# An antibody Fv against an OmpR/PhoB-type domain

The starting design is an antibody Fv that sits across a largely helical face of an OmpR/PhoB-type domain-containing protein from Saccharothrix. All structures here are predicted, and each outcome comes from comparing computed interface scores, with nothing measured.

The target, possibly one domain of the full protein: MWRNGAVIELKLSPENHTVTTPDGARARLTPAEFRVLAYLLANRGRVLTVEEITTATGVRCIRSAVSKLRYKLGPARLLIHGVYGIGYLLREHV

The starting design, numbered sequentially along each chain: VH: QVQLVESGGGVVQPGGSLRLSCAASGFTFSDYVMHWVRQVPGKGLEWVAIIGTGESLKYYADSVQGRFTISRDNSKKTLFLRMNSLRAEDTAVYYCAKQSRLHFSLDYWGQGTLVTVSS VL: DIQMTQSPSTLSASVGDRVTITCRASQGIDDLLAWYQQKPGKAPKLLIYKASSLQSGVPSRFSGSGSGTEFTLTITSLQPEDFATYYCQQGLLKLTFGQGTKVEIK

In silico complex, binder last:
């Protein structure tokens, strides 16, 4: 359970392409997944279009990468919010 | 015209502290990831820190981890670097740099501010 | 951390020459490689991003190639204004620069 109102920190390791959640759970990401998550995290709190994410990351199928990210993030998947018809938002809080 | 103007450099003693500022204009500052990069006079470039468009993403070079803090005030269009426990090897010109939204590279740089750490 | 090694450290060339600078990564970095030009007393200027994409406003005599661990910056006809130091850079969260290549005009 995450604490009320606190920013949920995701720790990315560029060397290993891993993400660690506050509960200490760690997941290995593919290069595509890592680029997408890094971009979402760097722009946290802003709605990003699929086109913007594609352009910045070079990842062609953003929906697939996000689906895999959500699976690997477990409970932290709730931070990735799909904005219908537009793109994605990485929230600071659940 | 994109402009980045660093300030706050100067001479400090080892163990001292300093706060650098970078004033941004000519773009929507709050939309862009920002970096600090430093360069010892006559030497190469060394990346120092990154901050996301808000305060939730910050990473540091190992050489400064635990001593430096990157921050930003989006309402004032200003990037900051608080430097504590300064060492002689921190002597450098410090550049503020803007990351592109189209890629991960640094498309605009300020002209830098000199920090000198000497007794 | 990923190490970036540039070669040569210094290069002397004449106007009109084809100049090639190499950058090597200690491990694979895909195409996440940028090239910068820095003239004395000036801030660096972005030339190439994503290994081979030319930044807006950069002359077409500059080109980049490579992926994985080996990357090359090429100037096809060296001009007097190209006298500068060139840096490669990798990364998307934590960045690493090469040590630089100084291009001197004979």
């Amino acid at each position: 359970m995450w604490r009320n109102g606190a920013v949920i920190e995701l720790k990315l390791s560029p060397e290993n392409h891993t993400v660690t959640t506050p509960d200490g759970a760690r997941a290995r990401l593919t290069p595509a997944e890592f680029r997408v998550l890094a971009y979402l995290l760097a722009n946290r709190g802003r709605v990003l279009t699929v086109e913007e994410i594609t352009t910045a990351t070079g990842v062609r199928c953003i929906r697939s990468a996000v689906s895999k990210l959500r699976y690997k993030l477990g409970p932290a998947r709730l931070l990735i919010h799909g904005v219908y018809g537009i793109g994605y938002l990485l929230r600071e809080h659940v | 015209q994109v402009q980045l103007v660093e300030s706050g450099g100067g001479v400090v003693q080892p163990g001292g502290s300093l706060r650098l500022s970078c004033a941004a204009s000519g773009f929507t500052f709050s939309d862009y990831v920002m970096h600090w990069v430093r360069q010892v006079p006559g030497k190469g470039l060394e990346w120092v820190a990154i901050i996301g468009t808000g305060e939730s993403l910050k990473y540091y070079a190992d050489s400064v981890q635990g001593r430096f803090t990157i921050s930003r005030d989006n309402s004032k269009k200003t990037l900051f670097l608080r430097m504590n426990s300064l060492r002689a090897e921190d002597t450098a010109v410090y550049y503020c740099a803007k990351q592109s939204r189209l890629h991960f590279s640094l498309d605009y740089w300020g002209q830098g501010t000199l920090v000198t750490v000497s007794s | 951390d990923i190490q970036m090694t540039q070669s040569p450290s210094t290069l002397s060339a004449s106007v009109g020459d084809r100049v090639t600078i190499t950058c090597r990564a200690s491990q694979g970095i895909d195409d996440l490689l940028a090239w910068y030009q820095q003239k004395p007393g000036k801030a660096p200027k972005l030339l190439i991003y994503k290994a081979s994409s030319l930044q807006s406003g950069v002359p077409s005599r500059f080109s980049g190639s490579g992926s994985g661990t080996e990357f090359t910056l090429t100037i096809t006809s060296l001009q007097p204004e190209d006298f500068a130091t060139y840096y490669c850079q990798q990364g998307l969260l934590k960045l690493t620069f090469g040590q630089g290549t100084k291009v001197e005009i004979k």

In CDR-H2, heavy-chain T53 hydrogen-bonds to the backbone of target A42, and heavy-chain Y59 to that of target L12. CDR-H3 lies against target Y39, E52, T55 and T57. Light-chain L92 and L93 cover a patch around target F34, while light-chain D30 forms a salt bridge with target R35. Each round mutates the running best, initially this design.

## CDR-H3 and the helices it meets

Round 1 tries heavy-chain L102M, and predicted binding is about the same. Leucine and methionine both rest against target T55, so either hydrophobic side chain seems to serve. The mutation is not kept.

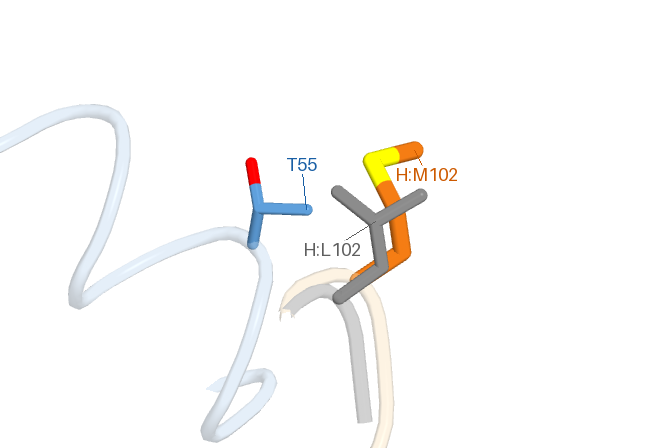
Heavy-chain L102M beside target T55, with the old side chain gray, the new one orange and the target blue. Here and below, any dashes link polar atoms that lie close in one sampled model; only those that persist from model to model count as bonds in the text.

Round 2 combines heavy-chain T53L+R101H+F104Y, and predicted affinity is far lower. Beforehand, heavy-chain T53 bonds to target A42, heavy-chain R101 pairs with target E52, and heavy-chain F104 leans on target Y39 and T57. The variant cannot be placed reliably, so its contacts are unknown, and no single mutation can be blamed.

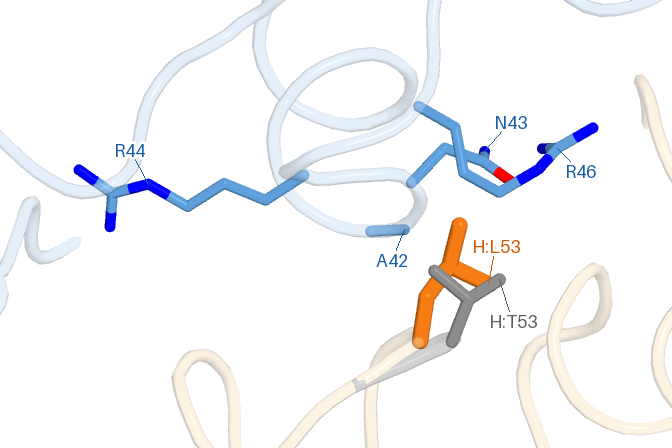
Heavy-chain T53L, laid onto the earlier pose, with target A42, N43, R44 and R46.

## Along CDR-H2

With heavy-chain S56D in round 3, the modelled interaction gets much weaker. The serine only grazes target V7, L41 and R44, and the aspartate variant has no dependable pose. A carboxylate might seem a good partner for that arginine, but putting a charge beside two hydrophobic residues may cost more than it returns.

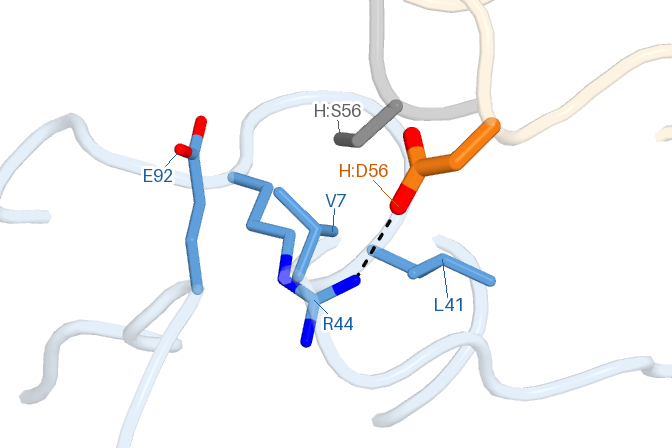
Heavy-chain S56D with target V7, L41, R44 and E92.

Heavy-chain G52M, in round 4, is expected to hurt badly. The glycine lies just within reach of target A42, and with methionine the binding position becomes uncertain. A long side chain probably lacks room where the loop approaches the target's backbone.

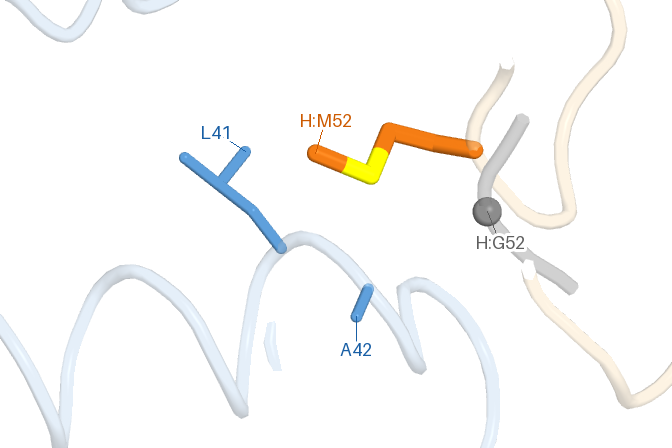
Heavy-chain G52M with target L41 and A42.

Round 5 brings heavy-chain G54R, which leaves the score essentially level. The glycine has no stable contact, whereas arginine brushes target R44, G45 and E92. Elsewhere, heavy-chain R101 gains packing against target R46, but heavy-chain Y59 loses its packing with target L12, as does light-chain L93 with target F34. These shifts may cancel, and the mutation is not carried forward.

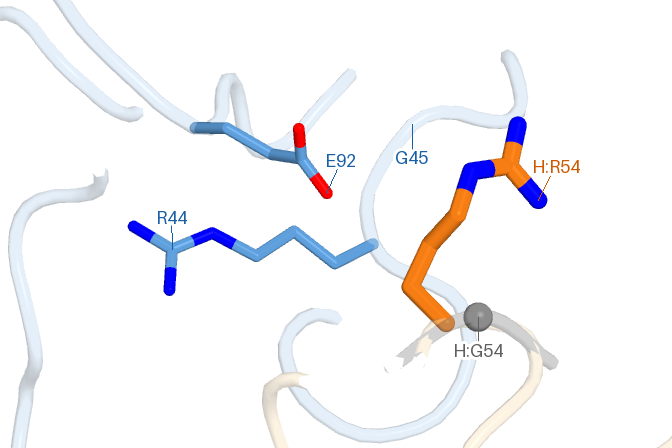
Heavy-chain G54R with target R44, G45 and E92.

## The patch around target L12, P14 and F34

In round 6, heavy-chain Y59R makes predicted binding far weaker. Tyrosine lies against target L12 and hydrogen-bonds to its backbone, while the arginine variant yields no trustworthy arrangement. A flexible, charged side chain is plausibly a poor substitute for a ring on this hydrophobic surface.

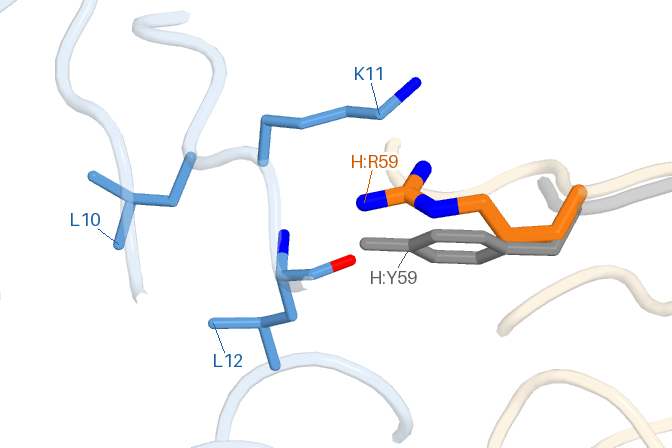
Heavy-chain Y59R, laid onto the earlier pose, with target L10, K11 and L12.

Round 7 joins heavy-chain Y59F+L102M with light-chain L92I, and the result is superior by the score. Heavy-chain F59 gives up the hydrogen bond but touches target P14 as well as L12. Heavy-chain M102 reaches target E52 in addition to T55, and light-chain I92 keeps the contacts with target F34 and R35. Light-chain L93 lets go of target L12.

Broader packing may explain the gain, though it cannot be assigned to one mutation, and heavy-chain L102M alone made little difference. All three enter the running best.

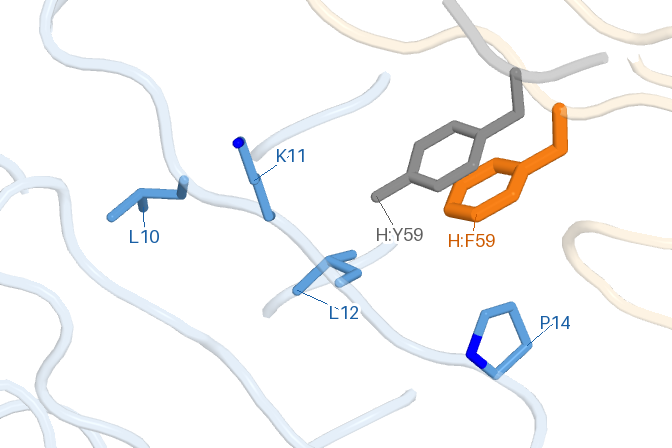
Heavy-chain Y59F with target L10, K11, L12 and P14.

Predicted affinity is much lower with light-chain L93Y in round 8. The leucine nestles among target P14, F34 and A38, and with tyrosine the complex cannot be modelled with confidence. This nonpolar site may be too tight for a larger ring tipped with a hydroxyl.

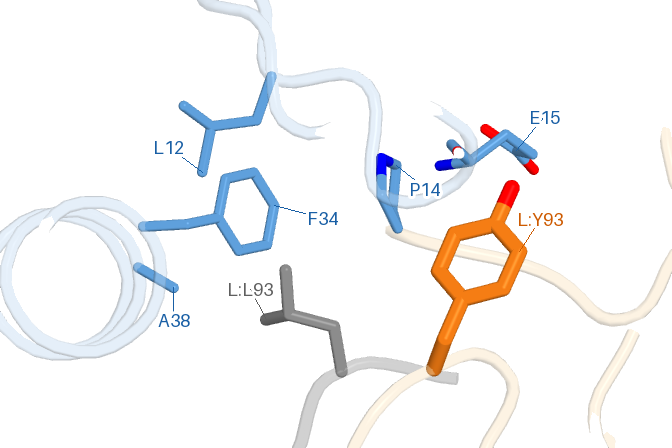
Light-chain L93Y, laid onto the earlier pose, with target L12, P14, E15, F34 and A38.

## Heavy-chain R101 and the neighbouring loops

Round 9 tests heavy-chain R101F, which is inferior by the score. In the running best, the arginine's backbone hydrogen-bonds to target Y39, and its positive charge sits near that of target R46. Phenylalanine keeps the bond, removes the like-charge pairing and lies against that target arginine. This looks attractive, so the contacts do not explain the loss.

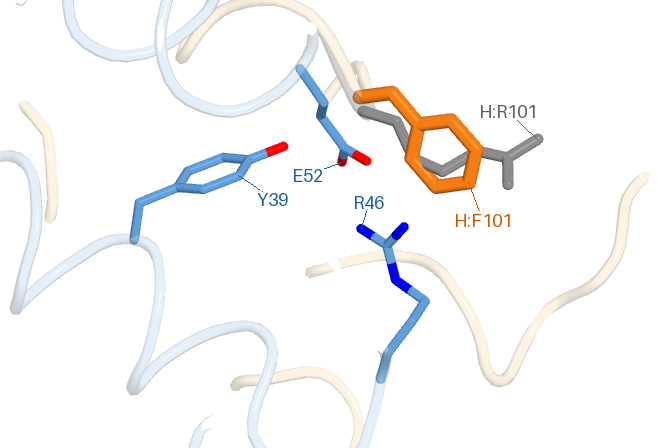
Heavy-chain R101F with target Y39, R46 and E52.

Heavy-chain G52K+F59L+R101Y follows in round 10, and the modelled interaction gets far weaker. The original residues meet target A42, the L12 and P14 patch, and Y39 respectively, but no reliable pose shows what their replacements do. Crowding by lysine would fit round 4, although the other mutations could also contribute.

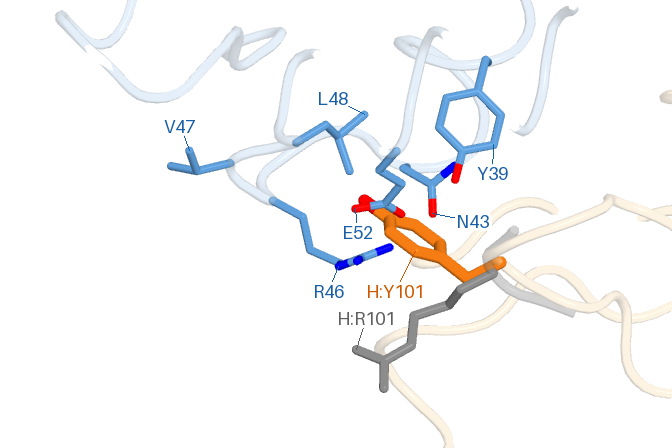
Heavy-chain R101Y, laid onto the earlier pose, with target Y39, N43, R46, V47, L48 and E52.

Round 11, heavy-chain G52E+T53N+R101K, is expected to hurt severely. Lysine preserves the charge near target R46, but the other mutations replace the glycine and threonine beside target A42. The new contacts are too uncertain to read. Disturbing that close backbone approach is one possible cause.

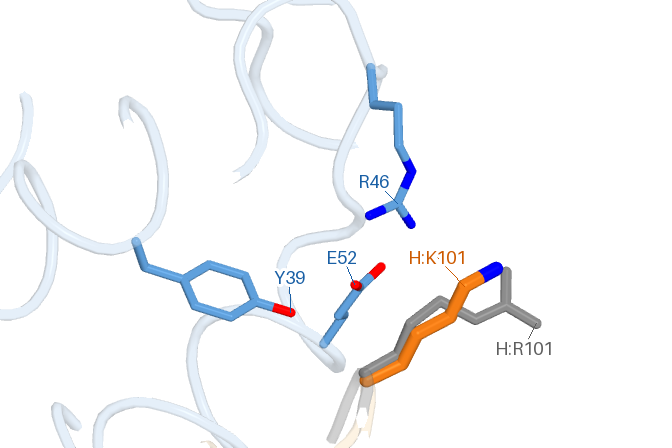
Heavy-chain R101K, laid onto the earlier pose, with target Y39, R46 and E52.

For heavy-chain T53G+F59Y+R101F in round 12, predicted binding is much weaker. No convincing pose emerges. The tyrosine was accommodated in the starting design, and the phenylalanine alone cost less than this, which casts some suspicion on T53G. Glycine removes a side chain beside target A42 and N43 and may loosen the loop, but its effect is not isolated.

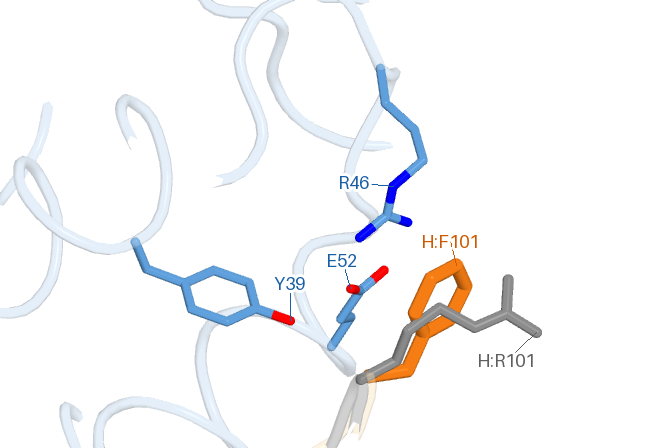
Heavy-chain R101F with target Y39, R46 and E52.

Round 13 makes heavy-chain D31V+G52S+F59Y, and predicted affinity is lower. Heavy-chain D31 rests against target R46, whereas valine only skims target N43 and R46. Serine presses closer to target A42 than glycine does, and tyrosine regains the bond to target L12 while losing P14.

Light-chain L93 trades target F34 for L12, heavy-chain L57 loses target A42, and heavy-chain M102 loses target E52. The lost packing may outweigh the gains, with no single mutation clearly responsible. The round 7 design remains the running best.

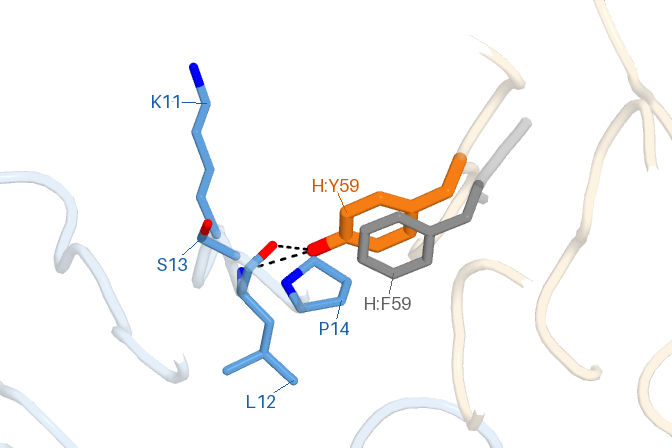
Heavy-chain F59Y with target K11, L12, S13 and P14.

## The margins of the heavy-chain loops

Round 14 returns to heavy-chain G54R, and the modelled interaction gets stronger. Where glycine has no lasting contact, arginine again lightly touches target R44, G45 and E92. This time heavy-chain T53 also gains a hydrogen bond to the backbone of target R44, and the packing losses of round 5 do not recur.

The benefit may be indirect, through the seating of the loop. Since the same mutation was neutral in the starting design, it appears to depend on the round 7 changes. It joins the running best.

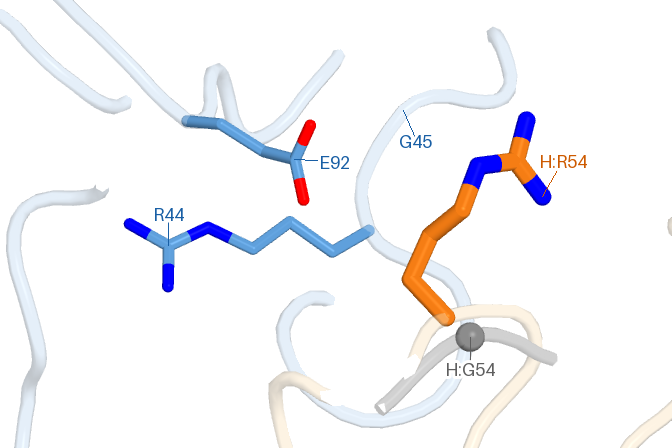
Heavy-chain G54R with target R44, G45 and E92.

In round 15, heavy-chain S100G gives higher predicted affinity. Neither serine nor glycine holds a contact with the target, but their neighbours shift. The backbone hydrogen bond to target Y39 passes from heavy-chain R101 to M102, which also gains a backbone-to-backbone bond with target A56. Light-chain K50 now settles against target T55. Glycine permits backbone angles that other residues resist, which may let CDR-H3 fit more closely. The mutation is kept.

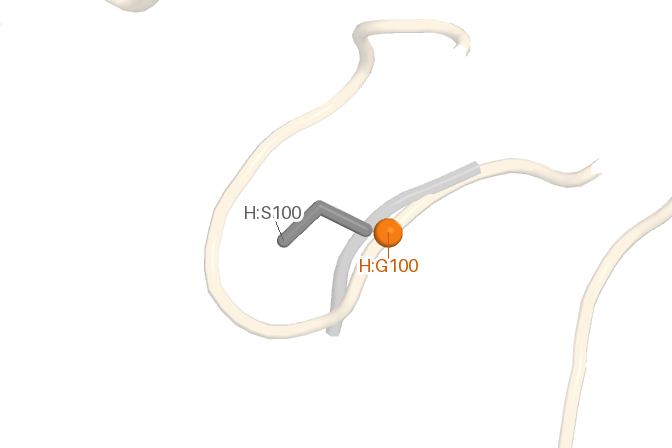
Heavy-chain S100G, with no target residue close enough to be drawn.

## The whole interface

The overall best design carries heavy-chain G54R+Y59F+S100G+L102M and light-chain L92I. It is far superior to the start by the score, and its interface is predicted with confidence.

Its sequence: VH: QVQLVESGGGVVQPGGSLRLSCAASGFTFSDYVMHWVRQVPGKGLEWVAIIGTRESLKFYADSVQGRFTISRDNSKKTLFLRMNSLRAEDTAVYYCAKQGRMHFSLDYWGQGTLVTVSS VL: DIQMTQSPSTLSASVGDRVTITCRASQGIDDLLAWYQQKPGKAPKLLIYKASSLQSGVPSRFSGSGSGTEFTLTITSLQPEDFATYYCQQGILKLTFGQGTKVEIK

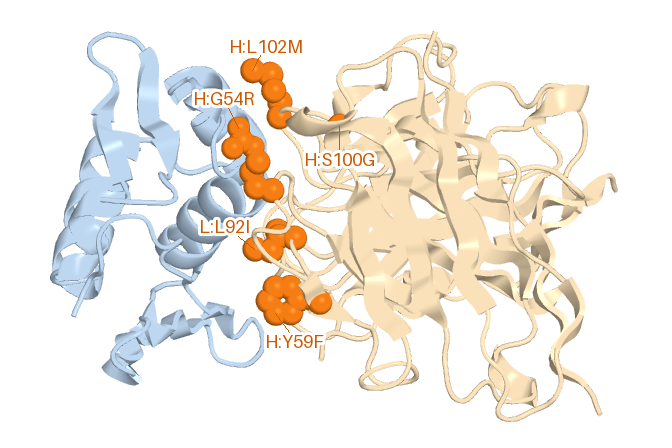
The final complex, with the target pale blue, the binder pale orange and side chains that differ from the start as orange spheres.

The predictions favor a binder that combines backbone hydrogen bonds with hydrophobic packing. Heavy-chain T53 holds the backbone of target A42 and R44, with glycine preferred at heavy-chain 52 and, in the improved background, arginine at 54. In CDR-H3, they favor glycine at heavy-chain 100, alongside heavy-chain M102 and the aromatic F104 covering target Y39 and T55 to T57. Arginine is preferred to phenylalanine at heavy-chain 101, despite the nearby positive charge.

The patch formed by target L12, P14, F34 and A38 suits a ring at heavy-chain 59 and aliphatic side chains at light-chain 92 and 93. Salt bridges flank it, from light-chain D30 to target R35 and light-chain K94 to target E15, though no round tests them.

The predictions argue against bulk at heavy-chain 52, aspartate at heavy-chain 56, arginine at heavy-chain 59 and tyrosine at light-chain 93. Replacing heavy-chain T53 also looks risky, although that evidence comes only from combined mutations.